Minibinder mutations against a Streptomyces SHS2 domain-containing protein

Target, an SHS2 domain-containing protein (possibly one domain of it): MTYAVADLGGGTTEVSVVADGVVQMTGYAGGGEASVGEFTPAQARELATALVRAADEAENLAPSEPVSVKAQDLRRGDVRDGDRSMTVDRVKVDEAISTAHVTWKSDAGRTWTQSYAMDTDIRLRRRGPQAAG

Starting binder, 68 residues: SILAGLSDEDLLDLLDIARDMLEHNGLIGSRVSVDLKRKEFTFIFDPSVPEKTREEFVRNFYEMVRAN

In silico complex, binder last:
Amino acid sequence: MTYAVADLGGGTTEVSVVADGVVQMTGYAGGGEASVGEFTPAQARELATALVRAADEAENLAPSEPVSVKAQDLRRGDVRDGDRSMTVDRVKVDEAISTAHVTWKSDAGRTWTQSYAMDTDIRLRRRGPQAAG
Amino acid sequence: SILAGLSDEDLLDLLDIARDMLEHNGLIGSRVSVDLKRKEFTFIFDPSVPEKTREEFVRNFYEMVRAN
């Protein structure tokens, strides 16, 4: 299975699991193969973390250590610690069923609503600003 | 397919969401991938995950996609 990410220059980076539990990453620039890297699963996870942190810095976000908060304590502007920039748009807590309905907003502006148990630990890249209160 | 109207960026965002769902449903040894050209998700569950749990997870994912 091959995963692909488009870059700014019209090129792509392809990632795949090759035989023996090795992750291969191939960059294409200008219509040709630009680089090939092979990583263990641990190295691949380390690379993913570095990419997320670099993306934060490029967006003028202060680099920060990930923090965990309960789903019920999420607030608008919280950014999930994941591969994509997902920002809390809205949280609706339904205490009757012990559920937090969290609406995540992508960079493209599309929203996705997920339901979590209220006490689910959510890893955040950054906390949003304190709401006017 | 409910995925047909989604852009590559939307599909990549959904991939991240699917990974988040795997984590928070205790399926950390399982993984998911997307084929952007075919607009298809593939879920690869850890062998220990019961079939009922697999079916329920996949159903919940697509219901979330459909609702949004």

The site comprised target strands bearing Arg80, Arg110, Trp112, Gln114 and Tyr116, and loops bearing Asp83, Arg84, Met86 and Thr120. The binder met it mainly through its first helix, with additions from its second helix and terminal loops. All structures and binding outcomes here were computed, not measured.

Each step altered the reference, meaning the best design so far. Mutated residues are the binder's, and the partners they touched are the target's.

Step 1 put glycine in place of Leu6, alanine in place of Asp10 and arginine in place of Asn68. Leu6 and Asn68, in the terminal loops, had rested on Trp112, while Asp10 paired with Arg110. When these mutations entered the reference, predicted binding declined sharply. No reliable pose emerged. Removing an acid and adding a base near Arg110 may have been costly, as may the lost leucine.

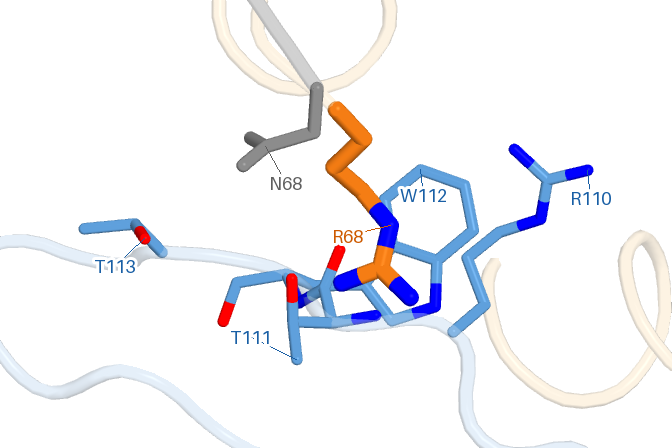
Arginine in place of Asn68 near target Arg110 and Trp112, with the old side chain gray, the new orange and target residues blue. Here and below, any dashes link polar atoms that lie close in one sampled model; only those that persist from model to model count as bonds in the text.

Step 2 put phenylalanine in place of Asp13 and tyrosine in place of Arg19, both on the first helix. Asp13 had paired with Arg84 and hydrogen-bonded to Ser106, and Arg19 had paired with Asp83. In this binder, the mutations greatly reduced predicted binding. The complex could not be modelled with confidence, plausibly because neither ring could replace a salt bridge.

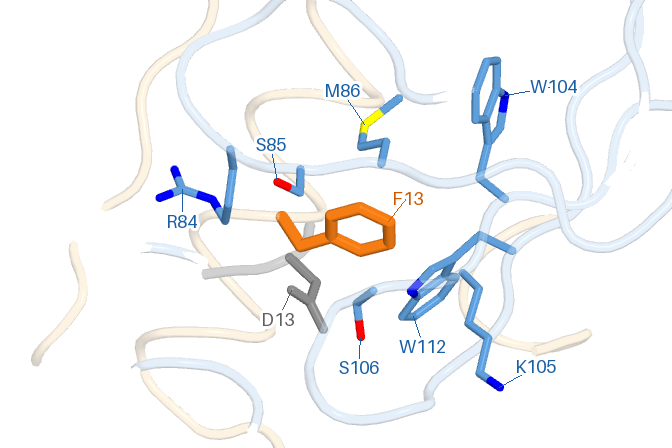
Phenylalanine in place of Asp13, with target Arg84, Met86 and Ser106.

Step 3 put serine in place of Asp16 and asparagine in place of Thr42. Asp16 had paired with Arg80 but lay near the like-charged Asp83, and Thr42, on a strand, had no lasting contact. With these mutations, binding was predicted to be comparable. Ser16 hydrogen-bonded to Arg80, so relief from repulsion may have offset the lost salt bridge.

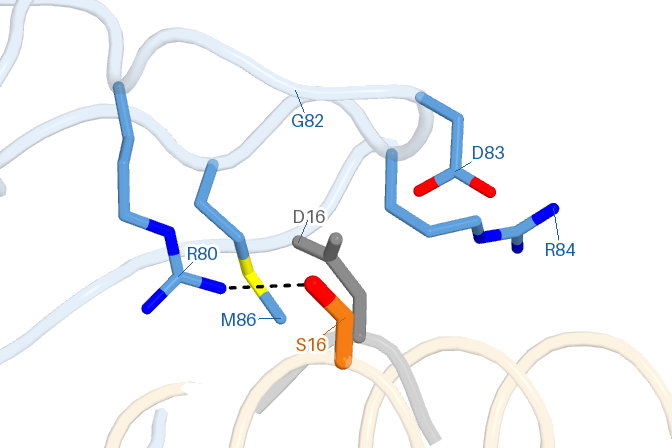
Serine in place of Asp16, with target Arg80, Asp83 and Arg84.

Step 4 put valine in place of Ile17 and leucine in place of His24. Ile17 had lain against Met86, Trp112 and Gln114, and His24, farther along the helix, against Tyr116, Thr120 and Ile122. The variant was predicted to bind less tightly than the reference. Val17 reached only Gln114, and Leu24 lost Thr120 and a hydrogen bond to the Asp121 backbone. Valine was probably too short to cover the hydrophobic patch.

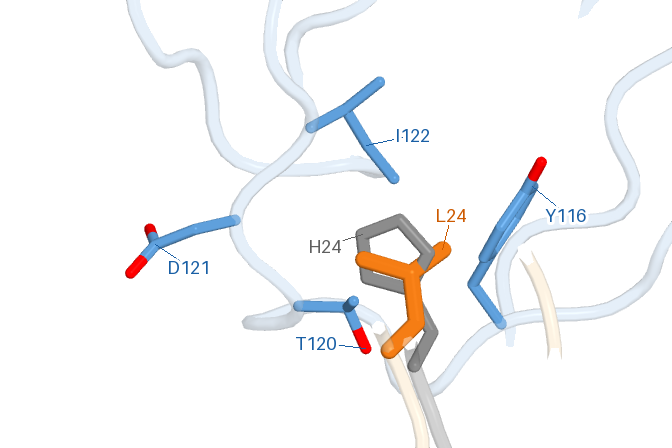
Leucine in place of His24, with target Tyr116, Thr120 and Ile122.

Step 5 put aspartate in place of Glu9, which had paired with Arg84, and methionine in place of Leu14, which had touched Trp112. Predicted binding held steady when they were introduced. Both contacts survived, as might be expected from keeping the charge at one position and the hydrophobicity at the other.

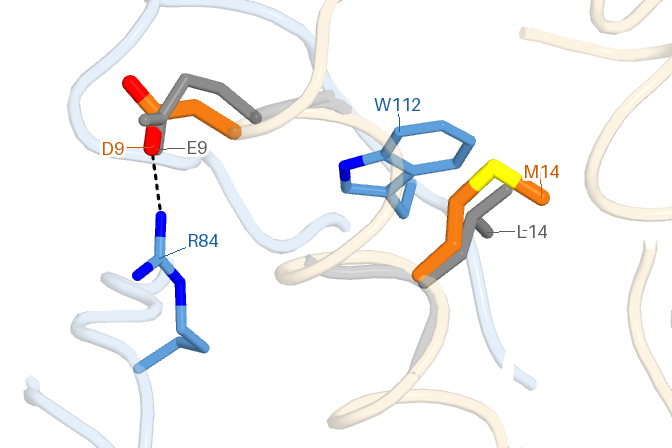
Aspartate in place of Glu9 and methionine in place of Leu14, with target Arg84 and Trp112.

Step 6 put aspartate in place of Glu9 and glutamate in place of Asp10, the partners of Arg84 and Arg110 respectively. The pair boosted predicted binding and became part of the reference. Both salt bridges remained, Asp9 added a backbone hydrogen bond to Arg84, and Glu10 reached Trp112, to which the binder's Asp13 now hydrogen-bonded. Glutamate's extra methylene seemed a likely contributor, though it was not tested alone.

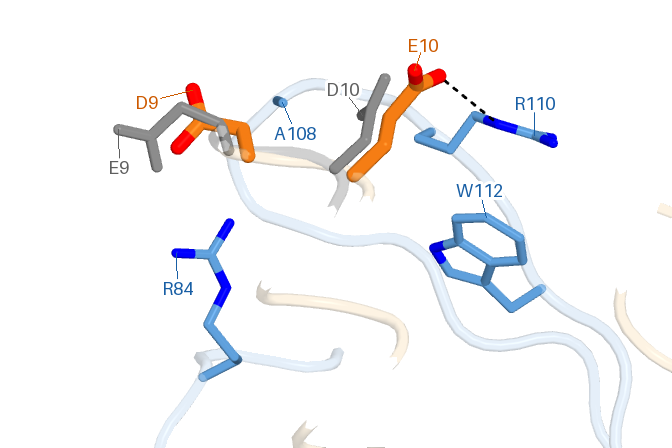
Glutamate in place of Asp10 and aspartate in place of Glu9, with target Arg84, Arg110 and Trp112.

Step 7 put methionine in place of Ile17, over the Met86 and Trp112 patch, and aspartate in place of His24, which had touched Tyr116 and Thr120. With these mutations, binding was expected to be poorer. Met17 kept isoleucine's partners, whereas Asp24 left its own for a salt bridge with Arg80. That bridge may have been a poor exchange for ring packing.

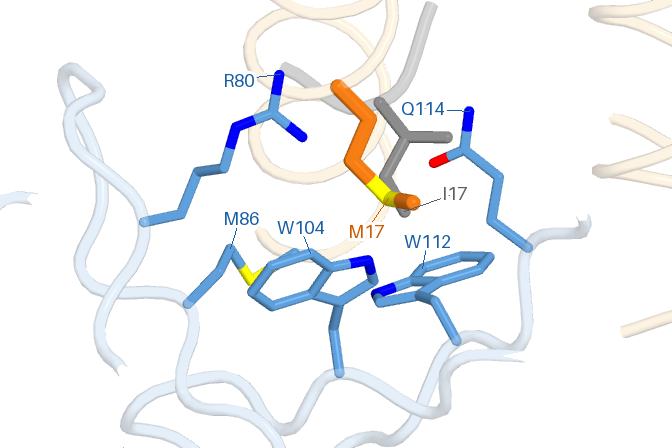
Methionine in place of Ile17, with target Met86, Trp112 and Gln114.

Step 8 put histidine in place of Arg19 and alanine in place of Asp20. Arg19 had paired with Asp83, while Asp20 paired with Arg80 and hydrogen-bonded to Gln114 and Tyr116. This variant was predicted to bind far less tightly. It had no dependable pose, perhaps because neighboring polar anchors were removed together.

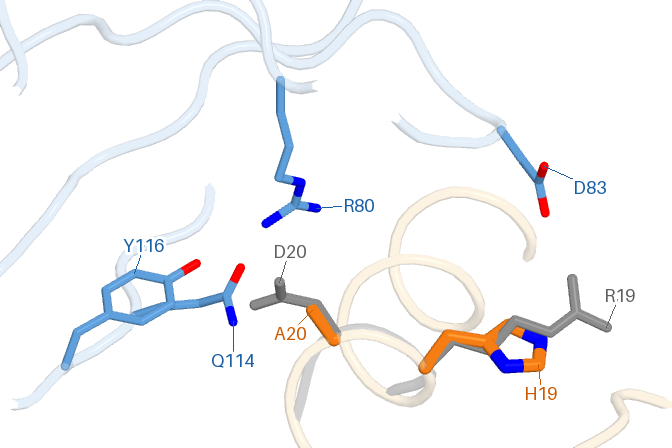
Alanine in place of Asp20 and histidine in place of Arg19, with target Arg80, Asp83, Gln114 and Tyr116.

Step 9 put tyrosine in place of both Asp16, which had bonded to Arg80 and the Asp83 backbone, and His24, which had touched Tyr116 and Thr120. With the tyrosines introduced, predicted binding declined. Tyr16 lay on Arg84 and Met86 without either bond, and Tyr24 traded Tyr116 for Ile122 and the Asp121 backbone. Losing the link to Arg80, which serine had kept, may have mattered.

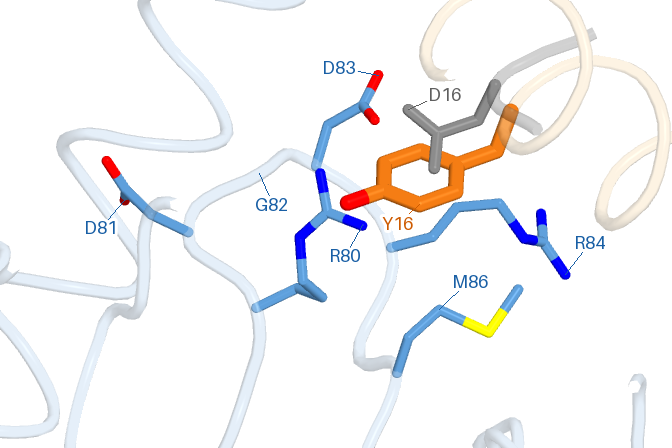
Tyrosine in place of Asp16, with target Arg80, Asp83, Arg84 and Met86.

Step 10 put aspartate in place of Glu10 and isoleucine in place of Leu14. Both had touched Trp112, and Glu10 also paired with Arg110. These mutations reduced predicted binding steeply. Asp10 kept the salt bridge but fell short of Trp112, and the binder's Asp13 lost its hydrogen bond to that ring. This fitted a preference for the longer acid, although the branched Ile14, still on Trp112, could have shared responsibility.

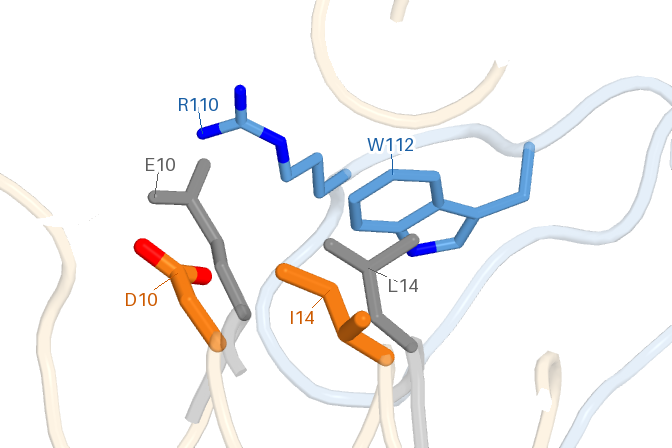
Aspartate in place of Glu10 and isoleucine in place of Leu14, with target Arg110 and Trp112.

Step 11 put glutamine in place of Asn60 and serine in place of Ala67, second-helix residues without persistent target contacts. With both made, binding was predicted to be better, and they were carried forward. Neither new residue engaged the target, so the contacts did not explain the gain.

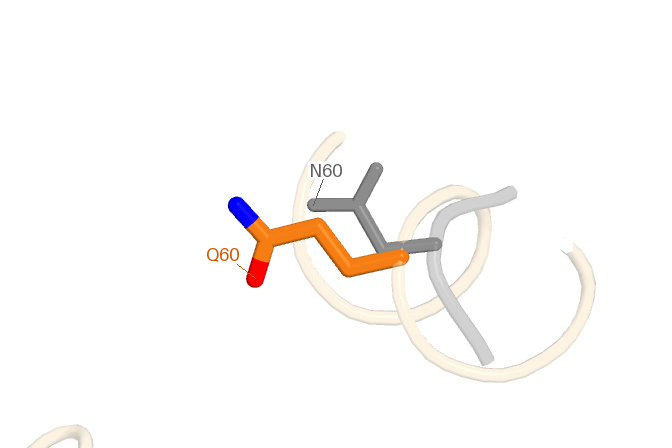
Glutamine in place of Asn60, with no target residue near enough to draw.

Step 12 put lysine in place of Leu15 and phenylalanine in place of both Ile17 and Met64. Leu15 had no regular partner, Ile17 covered Met86, Trp112 and Gln114, and Met64, on the second helix, only grazed Trp112 and Thr113. The variant was predicted to bind more tightly and became the reference. Phe17 extended its coverage to Arg80 and Trp104, Phe64 settled on Trp112 and Gln114, and Lys15 stayed free. Fuller aromatic packing probably outweighed the hydrogen bonds lost from the binder's Asp13 to Ser106 and Asp20 to Gln114 and Tyr116.

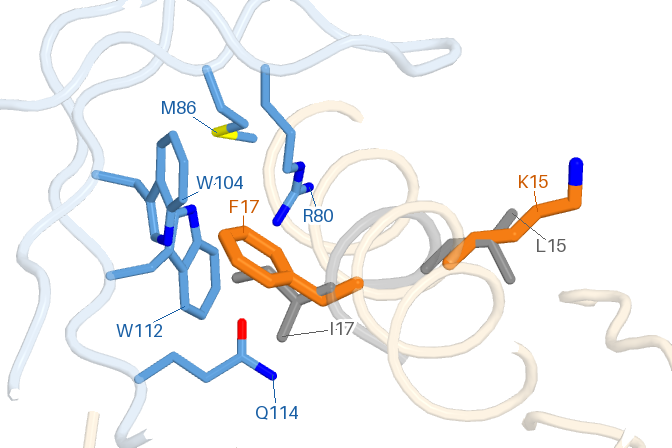
Phenylalanine in place of Ile17 and lysine in place of Leu15, with target Met86, Trp104 and Trp112.

Step 13 put asparagine in place of Phe17, on the hydrophobic patch, and serine in place of Asn68, which had touched Trp112 and made backbone hydrogen bonds with Arg110 and Thr113. On their introduction, predicted binding dropped sharply. The binder had no trustworthy placement. A small amide was presumably ill suited to covering methionine and tryptophan, though Ser68 may also have contributed.

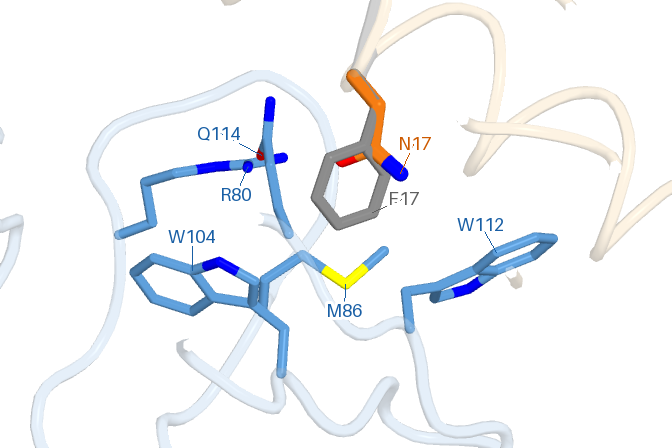
Asparagine in place of Phe17, with target Met86, Trp104 and Trp112.

Step 14 put tryptophan in place of Asp13, which had bonded to Arg84 and Trp112, and valine in place of Leu14, which had leaned on Trp112. The mutations severely reduced predicted binding. No convincing pose was found. As in step 2, a bulky ring at position 13 removed a salt bridge and may have crowded the interface.

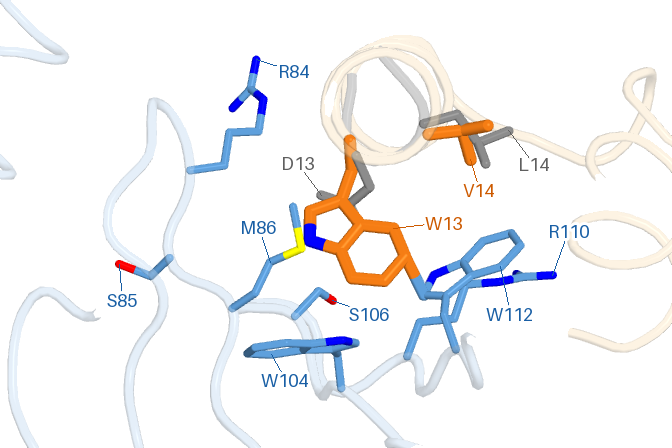
Tryptophan in place of Asp13 and valine in place of Leu14, with target Arg84, Met86 and Trp112.

Step 15 put histidine in place of Phe64 and glutamate in place of Asn68. Both had rested on Trp112, with Asn68 also bonded to the Thr113 backbone. With these mutations, binding was expected to be much poorer. The pose was uncertain, and the added polarity and charge may have been unfavorable against the tryptophan.

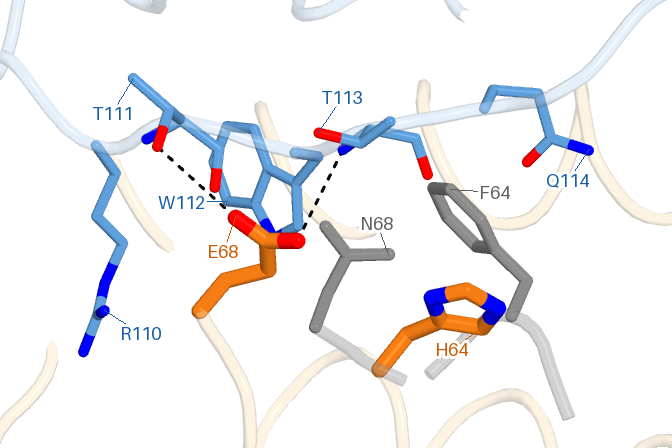
Glutamate in place of Asn68 and histidine in place of Phe64, with target Trp112, Thr113 and Gln114.

Step 16 put serine in place of Asp20, which had paired with Arg80, and phenylalanine in place of His24, by then touching only Thr120. This variant was predicted to bind more tightly and replaced the reference. Ser20 still touched Arg80, and Phe24 covered Tyr116 as well as Thr120. The binder's Lys15 now paired with Asp83, and its Arg19 bonded to the Asp81 backbone, albeit near Arg80. These gains apparently outweighed the lost salt bridge.

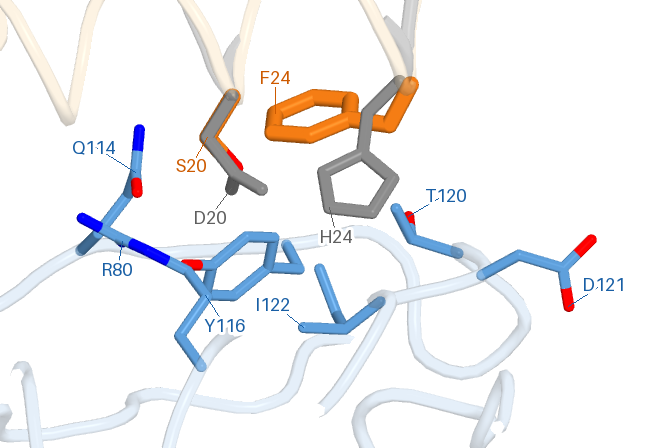
Phenylalanine in place of His24 and serine in place of Asp20, with target Arg80, Tyr116 and Thr120.

Step 17 put glutamate in place of Asp16, isoleucine in place of Phe17 and lysine in place of Arg19. Asp16 had paired with Arg80, Phe17 had filled the hydrophobic patch, and Arg19 had bonded to the Asp81 backbone. When these were introduced, predicted binding fell a long way. Glu16 lost the salt bridge, Ile17 missed Arg80 and Trp104, and Lys19 took over Asp83 from the binder's Lys15. Ser20 also left Arg80, so a broad retreat from that arginine was a plausible cause.

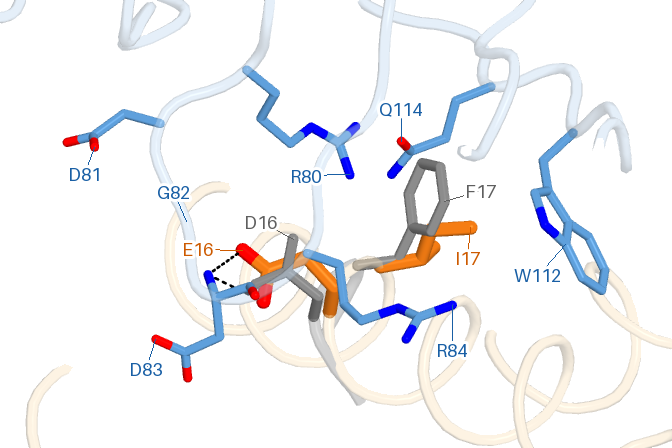
Glutamate in place of Asp16 and isoleucine in place of Phe17, with target Arg80, Asp83 and Trp112.

Step 18 put tryptophan in place of Leu14, which had touched Trp112, and asparagine in place of Ser20, which had touched Arg80. The pair reduced predicted binding heavily. No pose was reliable enough to interpret. Tryptophan may have been too bulky where leucine and methionine had fitted.

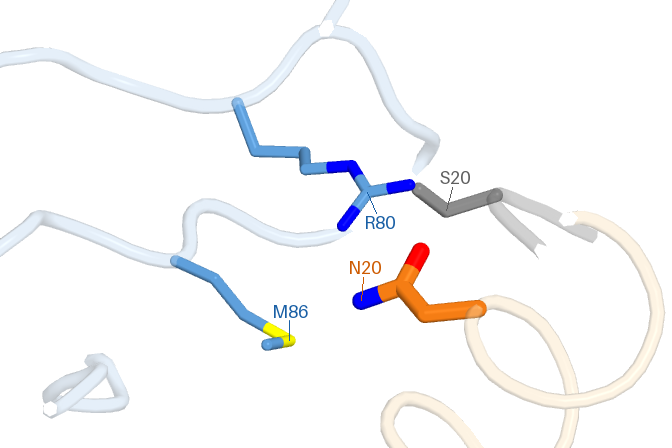
Asparagine in place of Ser20, with target Arg80 and Met86.

Step 19 put phenylalanine in place of Glu10 and serine in place of Asn68, both of which had contacted Arg110 and Trp112. With these mutations, binding was predicted to be far poorer. The model gave no firm placement, possibly because the Arg110 salt bridge and the terminal amide disappeared together.

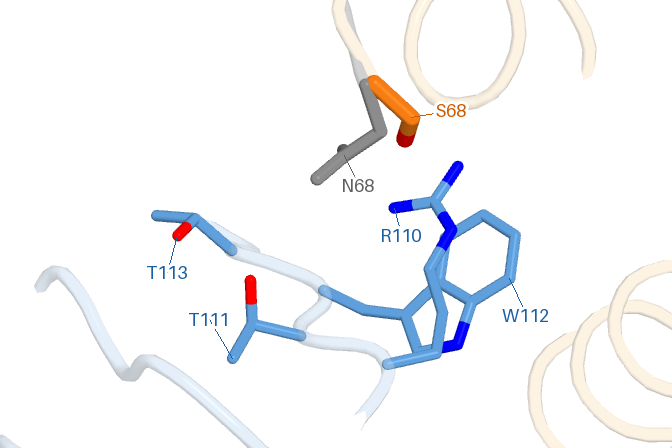
Serine in place of Asn68, with target Arg110, Trp112 and Thr113.

The best design came from step 16 and retained the mutations of steps 6, 11 and 12. It had a confidently modelled interface and far better predicted binding than the start.

Final binder: SILAGLSDDELLDLKDFARSMLEFNGLIGSRVSVDLKRKEFTFIFDPSVPEKTREEFVRQFYEFVRSN

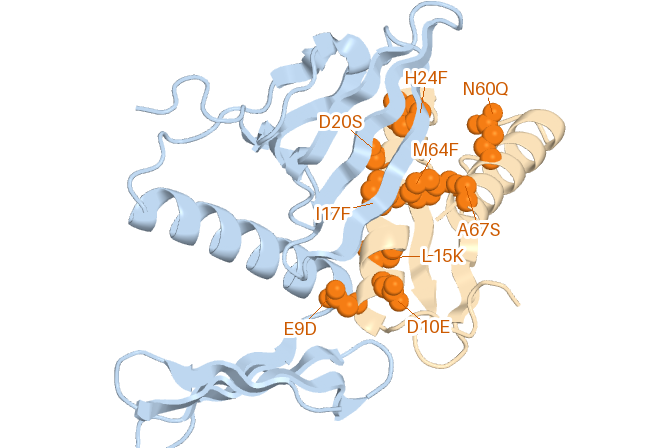
The final complex, with the target pale blue, the binder pale orange and side chains that differ from the start as orange spheres.

Since mutations always came in groups, preferences at single positions remained inferences. The predictions favored phenylalanine at binder position 17 over the target's Met86, Trp104 and Trp112, at 64 against Trp112 and Gln114, and at 24 against Tyr116 and Thr120. Around these they favored acids facing the target's arginines: Asp9 and Asp13 for Arg84, Glu10 for Arg110, Asp16 for Arg80, and the unmutated Glu23 for Arg123. The binder's Leu14 and Asn68 completed the cover on Trp112, its Lys15 and Arg19 engaged the target loop at Asp83 and Asp81, and serine sufficed at 20 when paired with Phe24.

The predictions disfavored variants with rings replacing the acids at binder positions 10, 13 or 16, small or polar residues at 17, histidine at 64, branched residues such as valine and isoleucine or the bulky tryptophan at 14, and any tested replacement of Asn68.